The target was a rhodanese-like domain-containing protein from Ruminococcus, possibly one domain of a longer chain. The binder was an 81-residue helical minibinder.

Target sequence: MSELEMISAKMLDAYRKRNDTLLIDLRSAEEYFRYHIPGARHIDYEDTEALFGLPKNKEIILYCERGASSMARAKEMAKSGYNVKSMIGGIHAYRADASH

Starting binder sequence: SPEESKLKQNLYAVDGYYEQLVKDEKKGNKVLMDFTIKELEKFKAIIEDMYEFLEDRDEEAAEKAKKIIELIEKVIEEKLN

The starting design set three helices against the target. On helix 1, Tyr12 lay against the target's His92 and Ala96, Tyr17 against Gly67, Ala68 and Met71, and Asp15 formed a salt bridge with Arg66. Asp34, at the end of helix 2, paired with Lys79, and Phe35 in the following loop covered Leu4, Met71 and Lys75. On helix 3, Lys38 and Lys42 paired with Glu3, while Phe43 and Ile46 contacted Met6. How each change affects binding was inferred from computed structures, and none of it has been tested in the laboratory. Each design was compared with the baseline, the best design up to that point.

### Design 1: methionine in place of Leu21

Leu21, on helix 1 of the binder, made only slight contact with the target's Met71. The substitution exchanged one flexible hydrophobic side chain for another of similar size. In the prediction, the design came out level with the baseline, which was kept. Met21 lay against both Ala68 and Met71, but this extra contact brought no predicted gain.

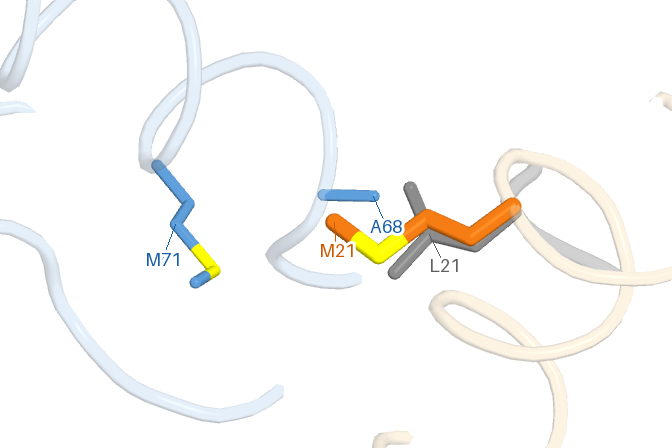
Methionine (orange) in place of Leu21 (gray) on the binder, with the target's Ala68 and Met71 in blue. The close-ups each come from a single predicted structure, whose polar contacts are dashed; the text counts only contacts that most of the models share.

### Design 2: phenylalanine in place of Tyr17, tryptophan in place of Phe43

Tyr17, on helix 1, contacted the target's Gly67, Ala68 and Met71. Phe43, on helix 3, contacted Met6 and Met71. The first substitution removed a hydroxyl group; the second enlarged an aromatic ring system. The design came out far behind in the prediction, and the baseline stayed. The model could not place either new side chain reliably, and the pair alone does not show which substitution was responsible.

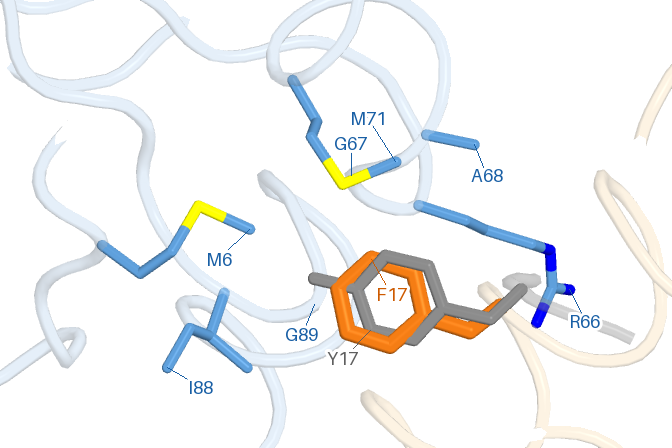
Phenylalanine in place of Tyr17 on the binder, near the target's Gly67, Ala68 and Met71.

### Design 3: glutamine in place of Glu39

Glu39, on helix 3, formed a salt bridge with the target's Lys75, hydrogen-bonded to the backbone of Leu4 and lay against Glu3. Glutamine is similar in size but carries no charge. The prediction put this design far behind, so the baseline was unchanged. No dependable position emerged for Gln39; loss of the negative charge facing Lys75 is a likely reason.

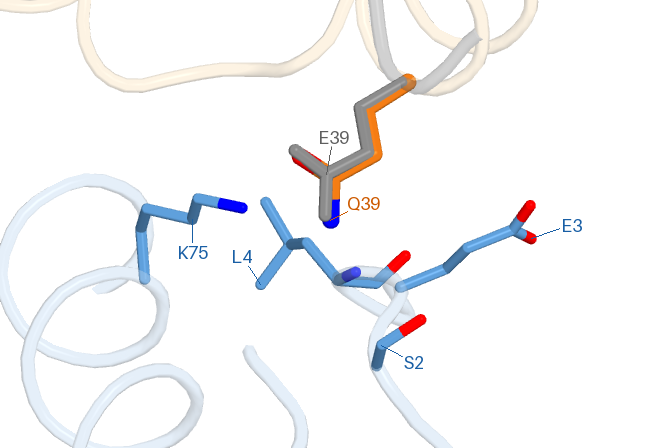
Glutamine in place of Glu39, laid onto the earlier design's pose, with the target's Glu3, Leu4 and Lys75.

### Design 4: leucine in place of Ala13

Ala13, on helix 1, sat close to the target's Arg66, Ile88 and Gly89 but made little contact with them. Leucine added hydrophobic bulk at this spot. The design came out far behind in the prediction and was not carried forward. Its binding pose was unreliable, perhaps because the larger side chain did not fit where alanine had.

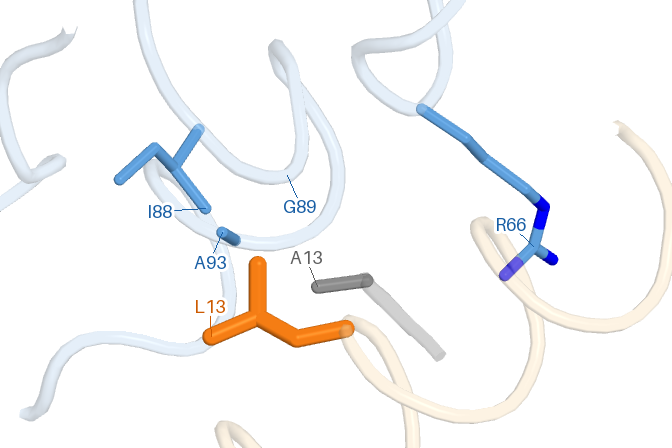
Leucine in place of Ala13 on the binder, near the target's Arg66, Ile88 and Gly89.

### Design 5: tryptophan in place of Phe43

This substitution tested the helix 3 change from Design 2 on its own. Phe43 contacted the target's Met6 and Met71, and tryptophan offered a larger aromatic surface. Again the design came out far behind in the prediction, leaving the baseline in place. Trp43 had no trustworthy placement, possibly because of its size. The change was damaging by itself, though the part played by phenylalanine at position 17 remained unresolved.

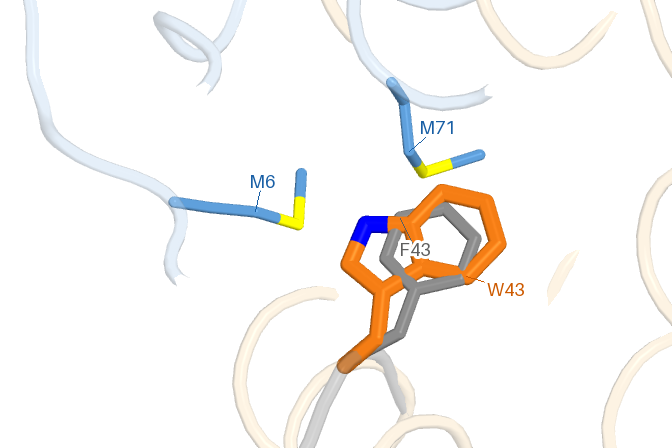
Tryptophan in place of Phe43, laid onto the earlier design's pose, with the target's Met6 and Met71.

### Design 6: aspartate in place of Tyr12

Tyr12, on helix 1, lay against the target's His92 and Ala96. The substitution replaced a large aromatic side chain with a small, negatively charged one. Predicted binding fell far behind, and the baseline was retained. The model gave no reliable contacts for Asp12, which cannot supply the aromatic surface that tyrosine had placed there; that loss probably mattered.

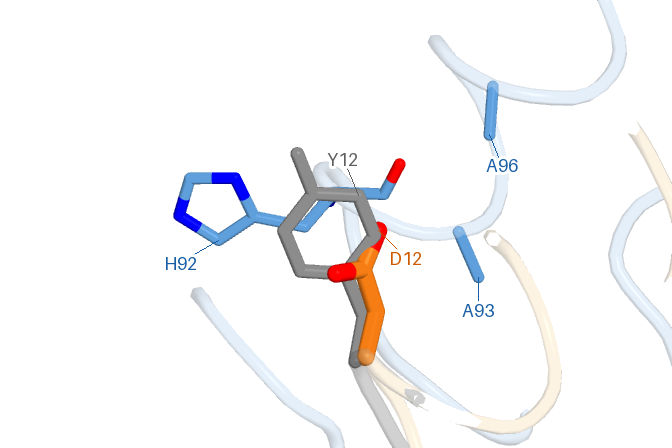
Aspartate in place of Tyr12, laid onto the earlier design's pose, with the target's His92, Ala93 and Ala96.

### Design 7: phenylalanine in place of Leu32, methionine in place of Phe43

Leu32, on helix 2, only grazed the target's Met71, whereas Phe43 lay firmly against Met6 and Met71. The paired substitutions added an aromatic ring at position 32 and removed one at position 43. The design came out behind in the prediction, and the baseline remained. Neither new side chain could be placed with confidence, and the pair does not separate their effects.

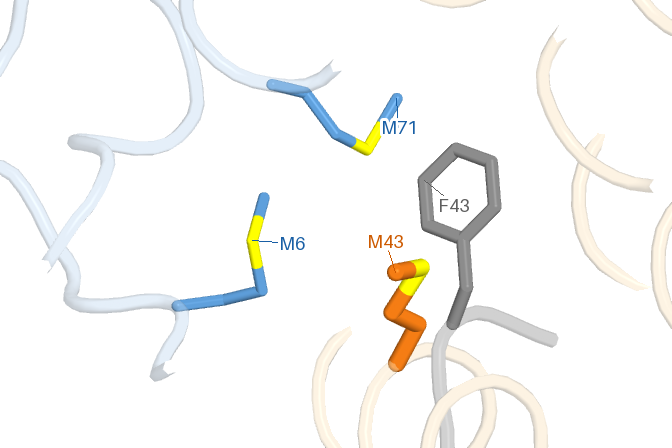
Methionine in place of Phe43 on the binder, near the target's Met6 and Met71.

### Design 8: tyrosine in place of Phe43

At the same helix 3 position, facing the target's Met6 and Met71, tyrosine kept the aromatic ring of Phe43 and added a polar hydroxyl group. This design, too, came out far behind in the prediction and was set aside. The pose was unreliable. The added polarity beside two methionines may have been unfavorable.

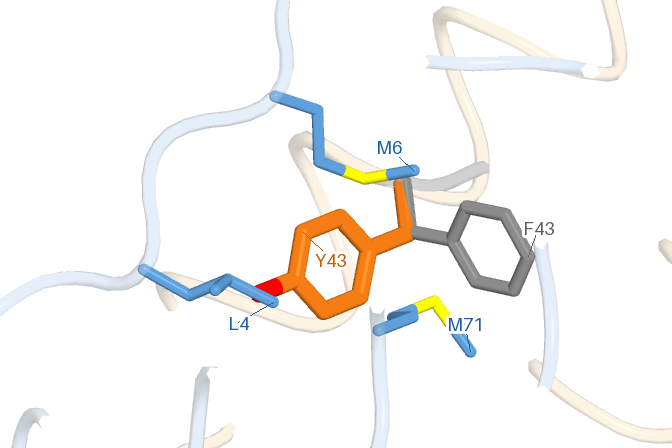
Tyrosine in place of Phe43, laid onto the earlier design's pose, with the target's Leu4, Met6 and Met71.

### Design 9: tyrosine in place of Asp34

Asp34, on helix 2, lay against the target's Lys79 and formed a salt bridge with it. Tyrosine is larger, aromatic and uncharged. In the prediction the design came out far behind, with no change to the baseline. Tyr34 had no dependable placement, and loss of the charge opposite Lys79 is a plausible cause.

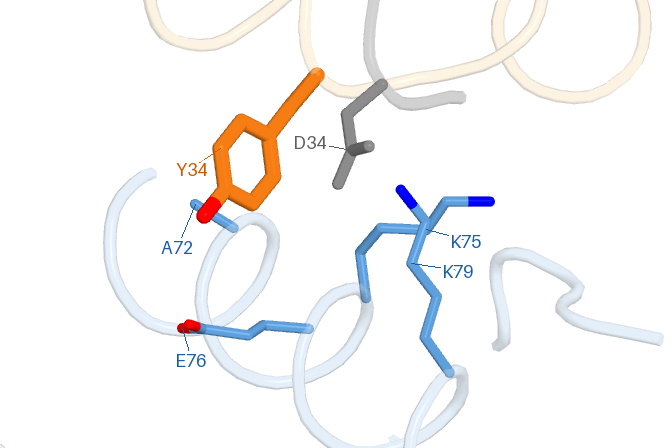
Tyrosine in place of Asp34 on the binder, near the target's Lys75 and Lys79.

### Design 10: methionine in place of Phe43

Here the position 43 change from Design 7 stood alone. Phe43 still contacted the target's Met6 and Met71; methionine kept the hydrophobic character but not the ring. The design came out far behind in the prediction, and the baseline held. With no reliable pose to examine, loss of aromaticity is only a tentative explanation. The substitution was harmful without any change at position 32.

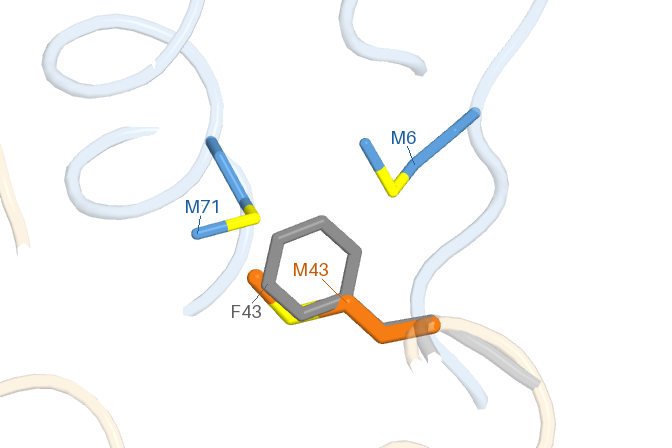
Methionine in place of Phe43, laid onto the earlier design's pose, with the target's Met6 and Met71.

### Design 11: aspartate in place of Gln20

Gln20, on helix 1, lay against the target's Ala68 and hydrogen-bonded to Ser69, including its backbone. Aspartate is shorter and negatively charged. The design came out ahead in the prediction and became the baseline. Asp20 kept its contact with Ala68 and gained a salt bridge with Arg66, which may have outweighed the lost hydrogen bonds to Ser69. Elsewhere, the binder's Gln9 lost its hydrogen bond to the target's Asp97.

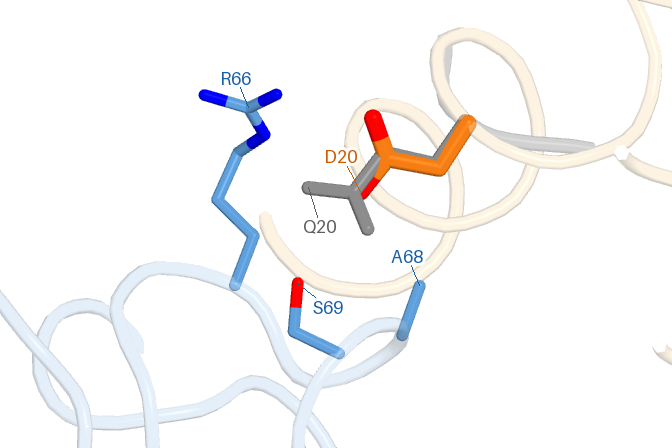
Aspartate in place of Gln20 on the binder, with the target's Arg66, Ala68 and Ser69.

### Design 12: asparagine in place of Gln9, glutamate in place of Asp15

In the new baseline, Gln9 lay against the target's Ala93, and Asp15 made only slight contact with Arg66. Both are on helix 1. One substitution shortened an amide side chain, and the other lengthened an acidic one. The design came out behind in the prediction, so the baseline was kept. Asn9 made only weak contact with Ala9, Ala93 and Asp97, and Glu15 had no lasting contact. The shorter reach of asparagine may have contributed, but the two effects were not separated.

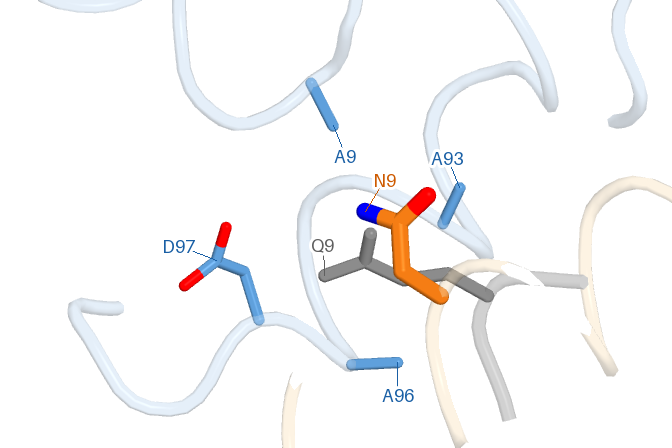
Asparagine in place of Gln9 on the binder, near the target's Ala9, Ala93 and Asp97.

### Design 13: aspartate in place of Glu19, arginine in place of Lys38

Glu19, on helix 1, barely reached the target's Arg66. Lys38, on helix 3, lay against Glu3 and formed a salt bridge with it. Each substitution preserved the charge. The design came out ahead in the prediction and replaced the baseline. Asp19 now formed a salt bridge with Arg66, while Arg38 maintained the one with Glu3. The new charge pairing at position 19 may have helped, though the gain belongs to the pair.

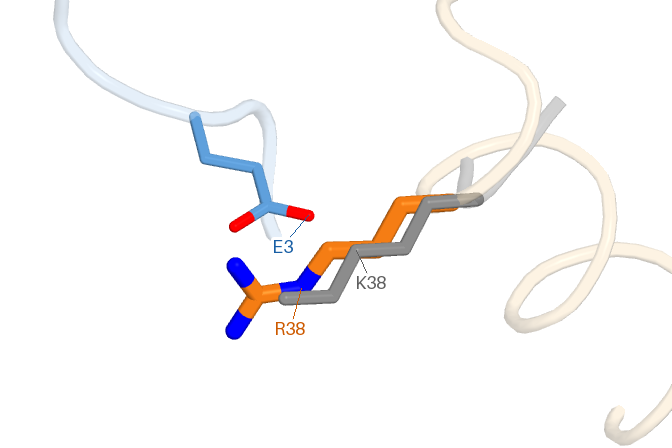
Arginine in place of Lys38 on the binder, with the target's Glu3.

### Design 14: leucine in place of Ile37

Ile37, on helix 3, had no lasting contact with the target. Leucine is a hydrophobic side chain of the same size but different shape. The prediction placed this design ahead, and it became the baseline. Leu37 did not touch the target steadily either, so the contacts do not explain the gain.

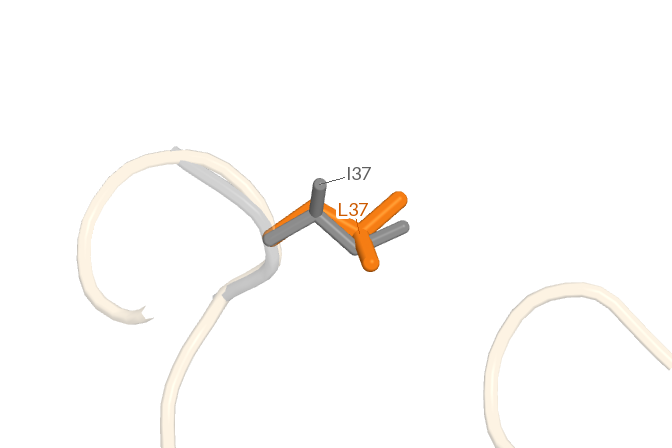
Leucine in place of Ile37 on the binder, with no target residue close enough to be drawn.

### Design 15: glutamate in place of Asp15, tyrosine in place of Phe43

Asp15 still made slight contact with the target's Arg66, and Phe43 still lay against Met6 and Met71. The substitutions lengthened the acidic side chain and added a hydroxyl group to the aromatic one. The design came out far behind in the prediction, and the baseline was not replaced. Both new residues kept their predecessors' contacts, but other binder residues lost some: Gln9 with Ala96, Tyr17 with Met71 and Ile46 with Met6. Those losses may account for the result; the separate effects remain unknown in this pairing.

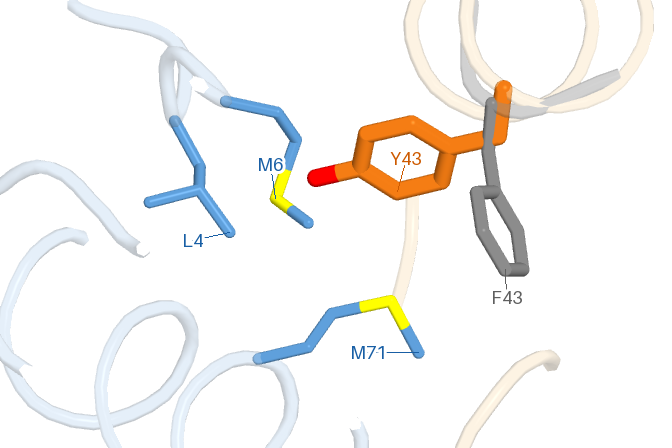
Tyrosine in place of Phe43 on the binder, with the target's Leu4, Met6 and Met71.

### Design 16: lysine in place of Leu7, tyrosine in place of Asp20

Leu7, on helix 1, had no steady target contact. Asp20 lay against the target's Ala68, but its salt bridge with Arg66 was no longer present in this baseline. The substitutions introduced a positive charge at position 7 and a large aromatic side chain at position 20. The design came out ahead in the prediction and became the baseline. Tyr20 hydrogen-bonded to Tyr45 and lay against Ala68, Ser69 and Ala72, while the binder's Tyr17 gained contact with Met6. The broader contact at position 20 probably helped, but Lys7, which still had no steady contact, was not tested separately.

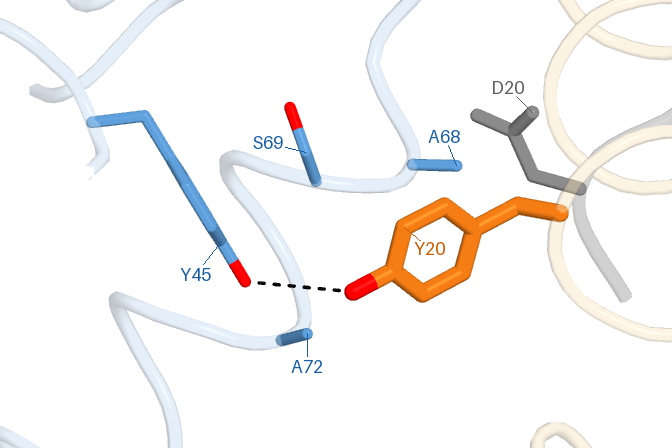
Tyrosine in place of Asp20 on the binder, with the target's Tyr45, Ala68, Ser69 and Ala72.

### The best design

The best design overall was the one from Design 16, predicted to be far ahead of the starting design, with a confidently modeled interface.

Final binder sequence: SPEESKKKQNLYAVDGYYDYLVKDEKKGNKVLMDFTLRELEKFKAIIEDMYEFLEDRDEEAAEKAKKIIELIEKVIEEKLN

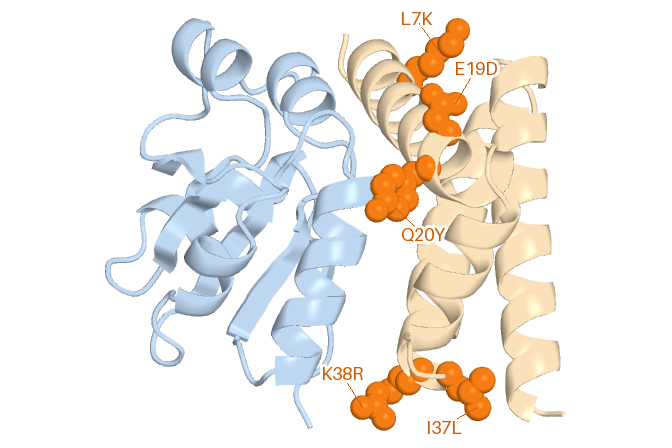
The whole final complex, with the target in pale blue, the binder in pale orange and the side chains that differ from the start as orange spheres.

### What this target wants from a binder

The predictions favor an aromatic and hydrophobic core edged by matched charges. Phenylalanine at position 43, against the target's Met6 and Met71, was the clearest requirement: tryptophan, methionine and tyrosine each came out far behind when tested alone. Tyr12 suits the surface around His92 and Ala96, where aspartate failed. Tyr17, Phe35 and Ile46 complete the modeled hydrophobic contact, though none was tested alone.

At the edges, the predictions favor acidic side chains at positions 39 and 34, facing Lys75 and Lys79, and basic ones at positions 38 and 42, facing Glu3. Aspartate at position 19 can pair with Arg66, although its benefit was not isolated. Position 20 was more adaptable: aspartate improved on glutamine, and tyrosine came out ahead of aspartate when introduced together with Lys7.

The predictions advise against removing the charges at positions 34 and 39, adding bulk at Ala13, or replacing Phe43 even with a similar side chain. Shortening Gln9 is also doubtful, but was tested only alongside another change. Contact alone is an incomplete guide: methionine at position 21 gained contact without a predicted benefit, while leucine at position 37 brought a benefit without touching the target steadily.